# Recognition of a PIN domain by a helical minibinder

A surface of short side chains, exposed backbone and scattered charges is a difficult thing to grip. A binder must cover its nonpolar patches while giving polar groups partners as good as the water they lose. This is the problem posed here by a PIN domain-containing protein from unclassified Euryarchaeota, whose sequence may represent just one domain.

Target: MKLFVDTGPLVARVYRPDAHHRASIDVFRRLSAGDLPYRLLYTSNFVVDEVLTRLLYEGGHAGALQGLRLLRDSTVLRILHVTEEDEREADRVFSRFSDQRISYTDCTSKVLMDRHGIATAFSFDRDFEIMGCSRIP

Starting binder, 92 residues: DDDDDSEEGRRRRRERDREKYADGKDIFKMSVKQVEAEKKGAFKRINAKYNAKLRKASEEDRERIRAAYDRELEDAFDMFNEARRKARRQEQ

Predicted starting complex, target first:
Amino acid sequence: MKLFVDTGPLVARVYRPDAHHRASIDVFRRLSAGDLPYRLLYTSNFVVDEVLTRLLYEGGHAGALQGLRLLRDSTVLRILHVTEEDEREADRVFSRFSDQRISYTDCTSKVLMDRHGIATAFSFDRDFEIMGCSRIP
Amino acid sequence: DDDDDSEEGRRRRRERDREKYADGKDIFKMSVKQVEAEKKGAFKRINAKYNAKLRKASEEDRERIRAAYDRELEDAFDMFNEARRKARRQEQ
Repeated sequence: MKLFVDTGPLVARVYRPDAHHRASIDVFRRLSAGDLPYRLLYTSNFVVDEVLTRLLYEGGHAGALQGLRLLRDSTVLRILHVTEEDEREADRVFSRFSDQRISYTDCTSKVLMDRHGIATAFSFDRDFEIMGCSRIP
Repeated sequence: DDDDDSEEGRRRRRERDREKYADGKDIFKMSVKQVEAEKKGAFKRINAKYNAKLRKASEEDRERIRAAYDRELEDAFDMFNEARRKARRQEQ
């Protein structure tokens, strides 16, 4: 199965003071060991932007560089690129959830998940469930 | 033909995968650390192969190439994961 990895887990993996640090590294360890059904891991260039921005402000430039190396050197985490077509569809998703505080980045993630047949997101918030995705943990 | 259900078919598939993704190395006798290093190398090679194919692909061919890419990653993951589980048991 495929898994989309959201901003929160990637930040928490790198930034030890994050409240979700242990939960994040536990899930990544289980994924690597084959203890979960997800063999293919994805994220997006919009998620990368959010991760590096948060790490910069929370962990300084050194923390952001650690995150950059993790994201760019990973052989298992594939970074999908948001196209113009994806953005047009994300605009529709963003407009549809007008009564929710779902970020535009999460809307682009939903569009990419649909296009690549990804049913489940690794995320610590409920936005993906509200948009009709499965979520772990 | 390679029948997934036959014992001989499974043996032939395992041998092909080992040759294809591990250069014929006996990964089932390696330590956990050695298996993880071989897995990283194999994924790097698969990624490079398919990124090159996708750069050259027509719009029409991209879906087929992505499906093949996914299949190779899954096959490699399953093989190295089996080797890692064996190595972990041996190290306990």

Nothing has been tested at the bench: all structures and effects on binding are model predictions.

The binder presents its second and third helices to the site. Each variant is made from the best design so far and compared with it, and every change is in the binder.

## The edges of the interface

The first variant changes Arg66 to Pro in the third helix, where the arginine rests against the target's His116. Predicted affinity decreases sharply, and the model cannot place the binder with confidence. Proline lacks a backbone amide hydrogen and may distort the helix.

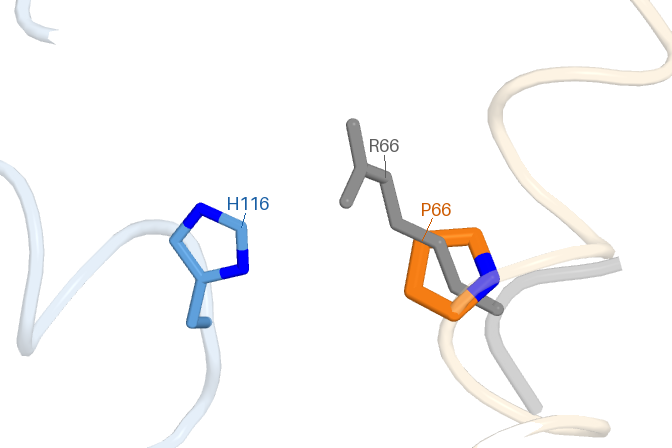
Arg66 to Pro near His116, overlaid on the earlier pose, with the old side chain gray, the new one orange and target residues blue. The close-ups each come from a single predicted structure, whose polar contacts are dashed; a bond that most other predictions lack is treated as absent in the text.

Lys44 to Arg is paired with Asn81 to Glu. The lysine grazes the target's Thr75, while the asparagine only brushes its Ser32, Ala33 and Gly34. This variant is far less likely to bind, by the model, and has no reliable pose. A carboxylate may sit poorly near backbone carbonyls, but either change could be responsible.

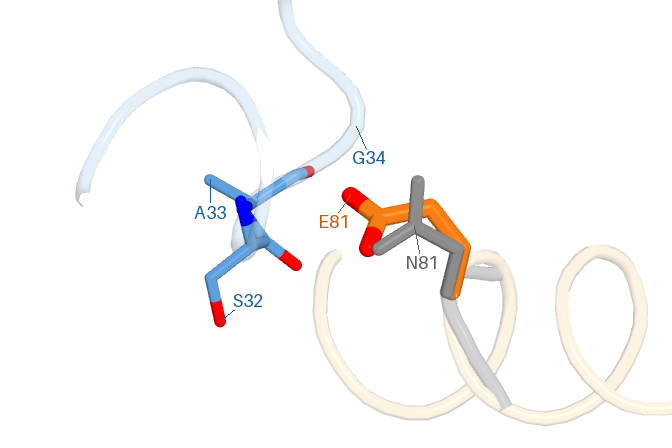
Asn81 to Glu, overlaid on the earlier pose, beside the target's Ser32, Ala33 and Gly34.

## The Thr75 loop and the surface around Leu40

Asn47, in the second helix, hydrogen-bonds to the backbone of the target's Thr75. With Asn47 to Arg, the binder is predicted to bind much more weakly, and its placement becomes uncertain. Arginine can donate hydrogen bonds, but is probably too long to reproduce this one.

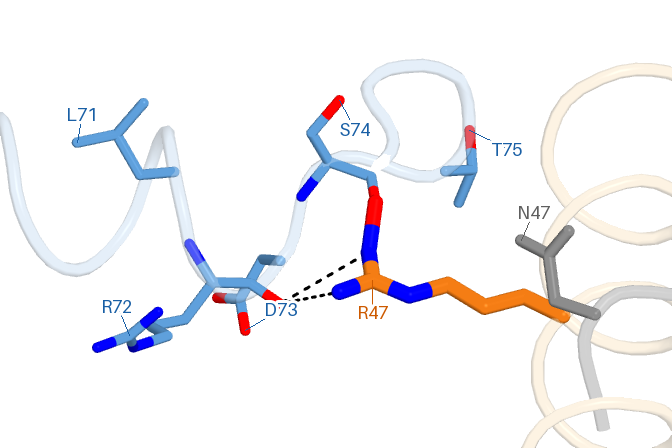
Asn47 to Arg beside the target's Leu71 through Thr75.

Next come Lys40 to Tyr and Glu74 to Trp. The lysine lies against the target's Thr75, and the glutamate against its Arg39 and Leu40. Predicted affinity falls steeply, with no dependable complex. Rigid rings may fit badly where flexible chains lay, though the two effects cannot be separated.

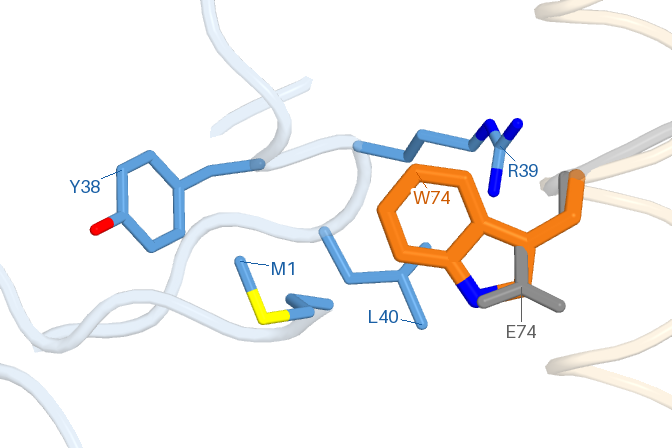
Glu74 to Trp, overlaid on the earlier pose, near the target's Met1, Tyr38, Arg39 and Leu40.

Asn47 to Gln lengthens by one methylene the side chain that bonds to the target's Thr75 backbone. By the model, binding becomes far less likely, and no clear pose emerges. Since the amide is retained, its exact reach appears to matter.

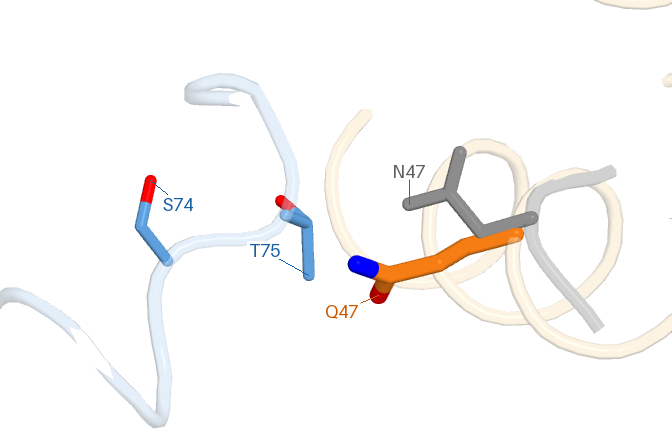
Asn47 to Gln near the target's Ser74 and Thr75.

Phe77 to Asn and Arg84 to Met alter residues that lie, respectively, on the target's Gly34 and Arg39 and on its Ala33. The pair is predicted to bind much more weakly and lacks a settled position. Removing a ring that covers glycine backbone is a plausible cost, although the methionine may contribute.

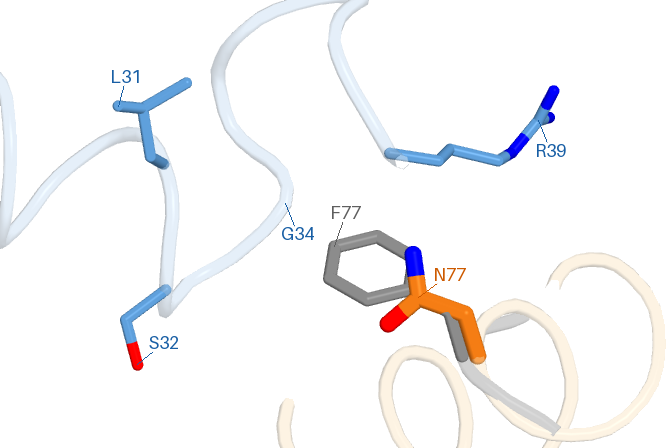
Phe77 to Asn, overlaid on the earlier pose, with the target's Leu31, Ser32, Gly34 and Arg39.

Leu73 to Met replaces a branched side chain nestled against the target's Leu40 and Arg78. Predicted affinity decreases, and the docking is uncertain. Methionine may give up leucine's compact fit without adding a strong polar interaction in return.

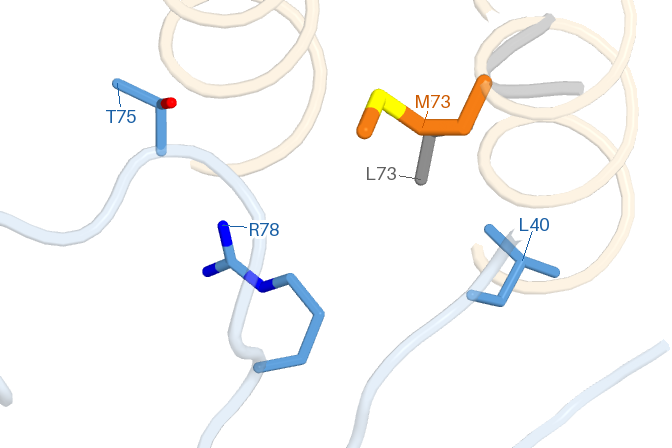
Leu73 to Met among the target's Leu40, Thr75 and Arg78.

Another variant combines Asn47 to Leu, at the hydrogen bond to the target's Thr75, with Asn81 to Thr, at the faint contact with its Ser32 to Gly34. It is much less likely to bind, by the model, and cannot be placed reliably. Leucine cannot make the hydrogen bond, which may suffice to explain the result and leaves threonine's effect unknown.

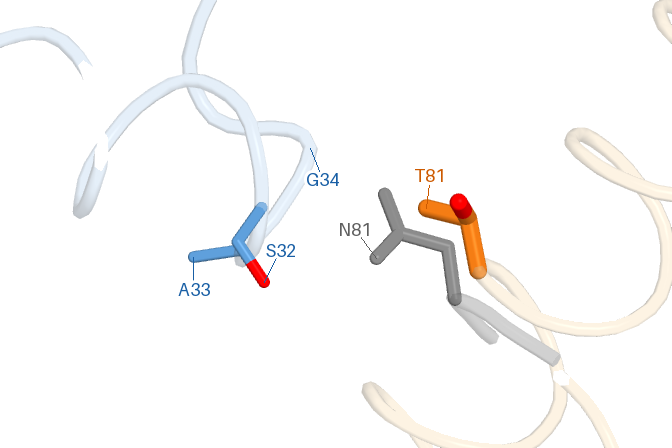
Asn81 to Thr beside the target's Ser32, Ala33 and Gly34.

Tyr69 to Phe removes the hydroxyl from a ring that leans on the target's Arg78. The variant is predicted to bind more weakly, again in an uncertain orientation. The hydroxyl has no identified partner on the target, so the contacts do not explain the loss.

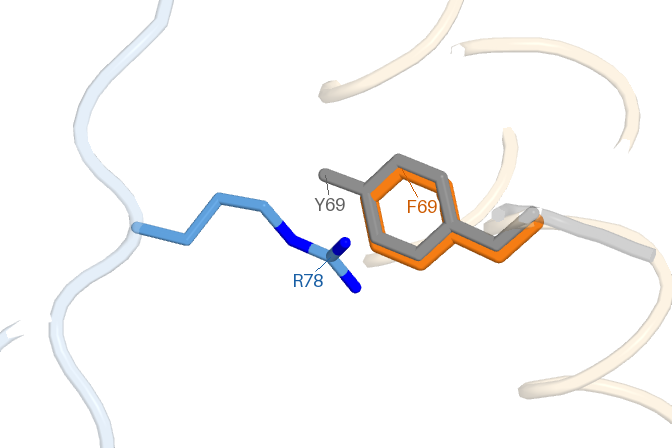
Tyr69 to Phe next to the target's Arg78.

## The turn around Gly34

Lys39 to Arg accompanies Asp78 to His. The lysine hydrogen-bonds to the backbone of the target's Ser32, and the aspartate both lies against and forms a salt bridge with its Arg39. A large decrease in predicted affinity follows, with no trustworthy pose. Histidine cannot supply the negative charge, a likely cost, though the new arginine may share the blame.

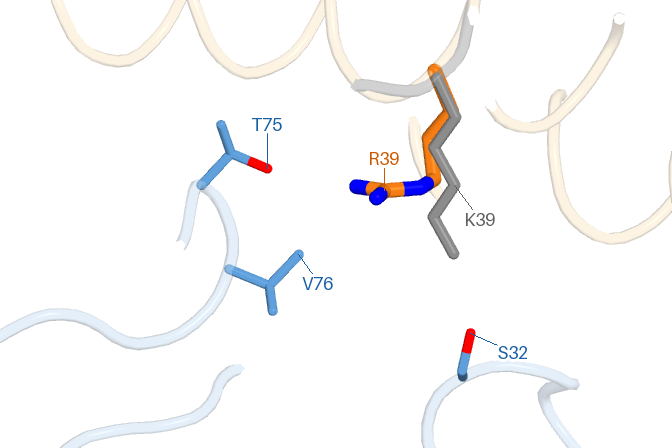
Lys39 to Arg, overlaid on the earlier pose, with the target's Ser32, Thr75 and Val76.

Asn81 to Val puts a small, branched hydrocarbon where the amide skims the target's Ser32, Ala33 and Gly34. This variant is predicted to bind much more tightly and becomes the best design so far.

The valine packs against Ala33 and Gly34. One helical turn away, the binder's Arg85 gains a hydrogen bond to the Gly34 backbone and a salt bridge with the target's Asp35, while the binder's Asp78 loses its packing against Arg39. Valine probably covers this shallow patch without burying an unsatisfied amide, letting the helix settle where Arg85 can engage.

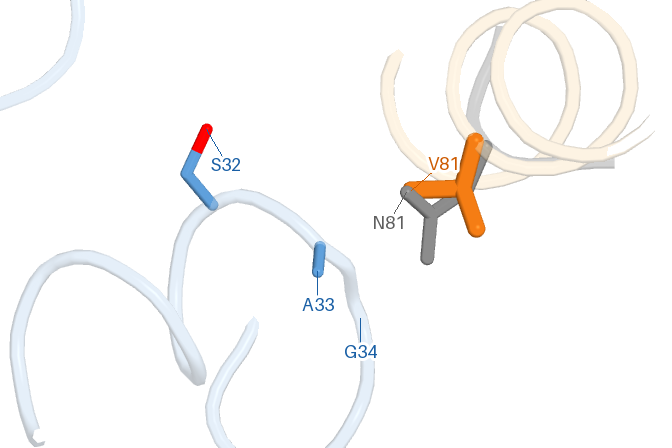
Asn81 to Val against the target's Ser32, Ala33 and Gly34.

## The strands bearing Tyr42 and Arg78

With Val81 in place, Asn47 to Val and Tyr69 to Trp change the residues that bond to the target's Thr75 backbone and lie on its Arg78. Predicted affinity decreases greatly. Tryptophan still meets Arg78, but Val47 makes only glancing contact with Thr75. The missing hydrogen bond fits the earlier results at position 47, although the larger ring could also hurt.

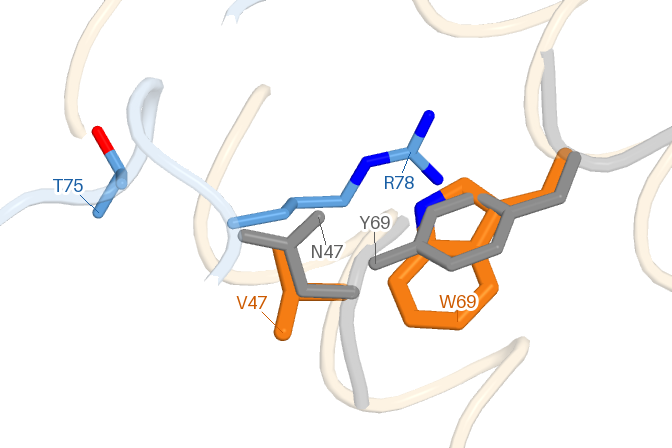
Tyr69 to Trp and Asn47 to Val, with the target's Arg78 and Thr75.

Tyr69 to Met exchanges the ring on the target's Arg78 for a flexible chain. The model rates this variant less likely to bind. Methionine keeps the contact, so contact alone seems insufficient. Given the phenylalanine result, tyrosine's particular combination of shape and polarity may be what counts.

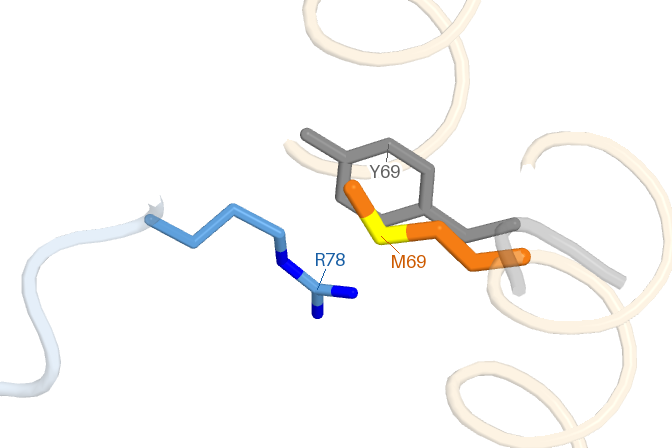
Tyr69 to Met alongside the target's Arg78.

Arg66 to Asn is combined with Leu73 to Arg. In the best design so far, Arg66 has no lasting target contact, and Leu73 rests on the target's Leu40 and Arg78. Predicted affinity increases, and both changes are carried forward.

Asn66 hydrogen-bonds to Arg78. Arg73 keeps the packing on Leu40 and adds a hydrogen bond to the target's Tyr42, which methionine could not readily offer. It also brings positive charge close to Arg78, and the binder's Asp70 loses its salt bridge to that residue. The new bonds apparently outweigh these costs, but neither change can be credited alone.

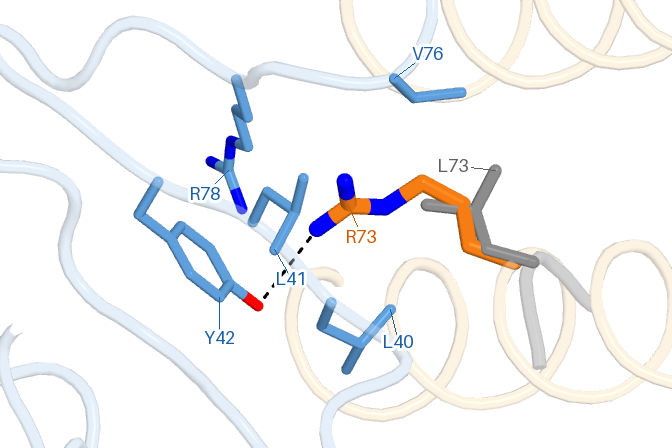
Leu73 to Arg among the target's Leu40, Leu41, Tyr42, Val76 and Arg78.

## The rim and the surface beyond it

Val81 to Tyr enlarges the side chain on the target's Ala33 and Gly34. The variant is predicted to bind more weakly. Tyrosine touches the same residues, but the binder's Arg85 loses its bonds to Gly34 and Asp35, suggesting that the bulky ring displaces it.

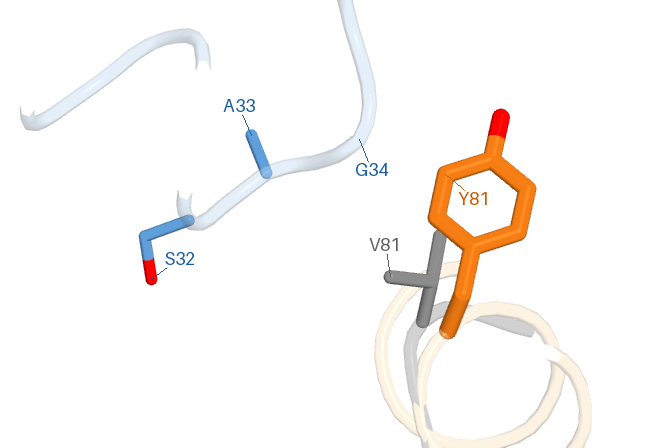
Val81 to Tyr by the target's Ser32, Ala33 and Gly34.

Glu63 to Ser removes a charge from a third-helix position with no persistent target contact. Predicted affinity is essentially unchanged, and the glutamate stays. Serine likewise finds no steady partner, which probably explains the indifference.

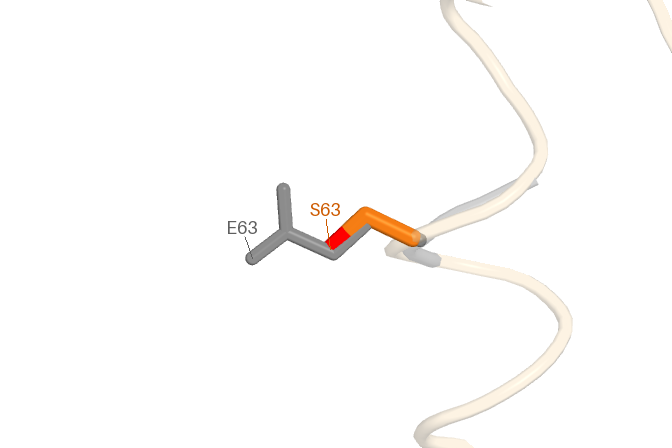
Glu63 to Ser, with no target residue near enough to show.

Asn51 to Asp adds a charge in the second helix, also at a position without regular target contact. The variant is about as likely to bind, by the model, and is not adopted. The aspartate makes no stable contact either and presumably remains solvated.

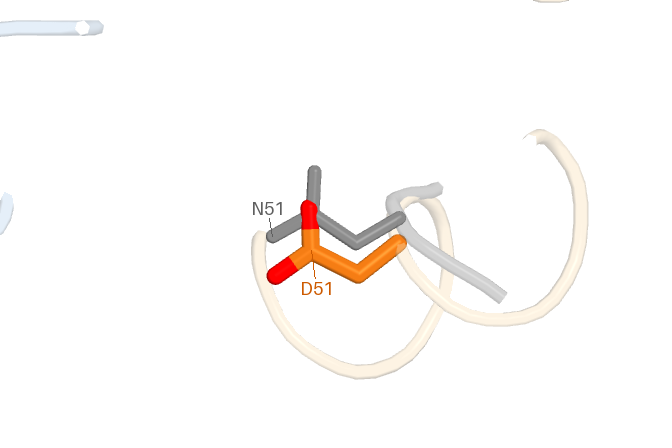
Asn51 to Asp, with no target residue within drawing range.

## The complete interface

The best design overall carries Arg66 to Asn, Leu73 to Arg and Asn81 to Val. It is predicted to bind much more tightly than the starting binder, with a confidently modelled interface.

Final binder: DDDDDSEEGRRRRRERDREKYADGKDIFKMSVKQVEAEKKGAFKRINAKYNAKLRKASEEDRERINAAYDREREDAFDMFVEARRKARRQEQ

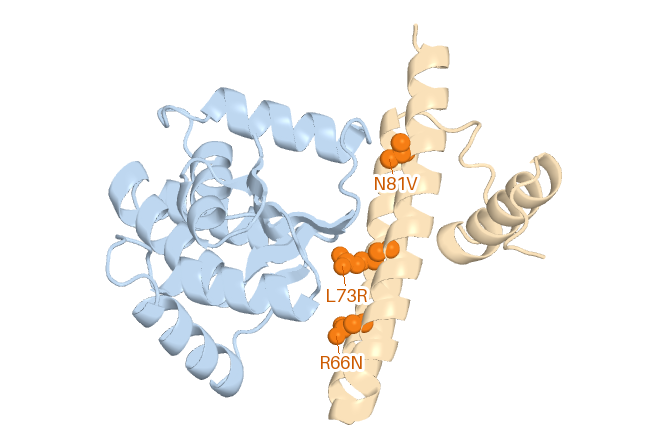
The final complex, with the target pale blue, the binder pale orange and side chains that differ from the start as orange spheres.

At the target's Thr75 loop, the predictions favor a short amide at binder position 47 to bond with the backbone, supported by packing from Lys40, Phe43 and Lys44. At the Gly34 turn, they favor a small nonpolar side chain at position 81, which leaves Arg85 free to reach the backbone and Asp35. The binder's Phe77 and Asp78 provide a ring and a negative charge for the target's Arg39, though each was changed only as part of a pair.

Along the strands, the predictions favor tyrosine at position 69 against the target's Arg78, and Asn66 together with Arg73 for hydrogen bonds to Arg78 and Tyr42. The binder's Asp70 bonds to the target's Lys2 and Tyr42, and joins Arg73 and Glu74 in covering Leu40. The changes to avoid, by the model, are proline at 66, longer or nonpolar residues at 47, methionine at 73, substitutes for Tyr69 and a bulky ring at 81.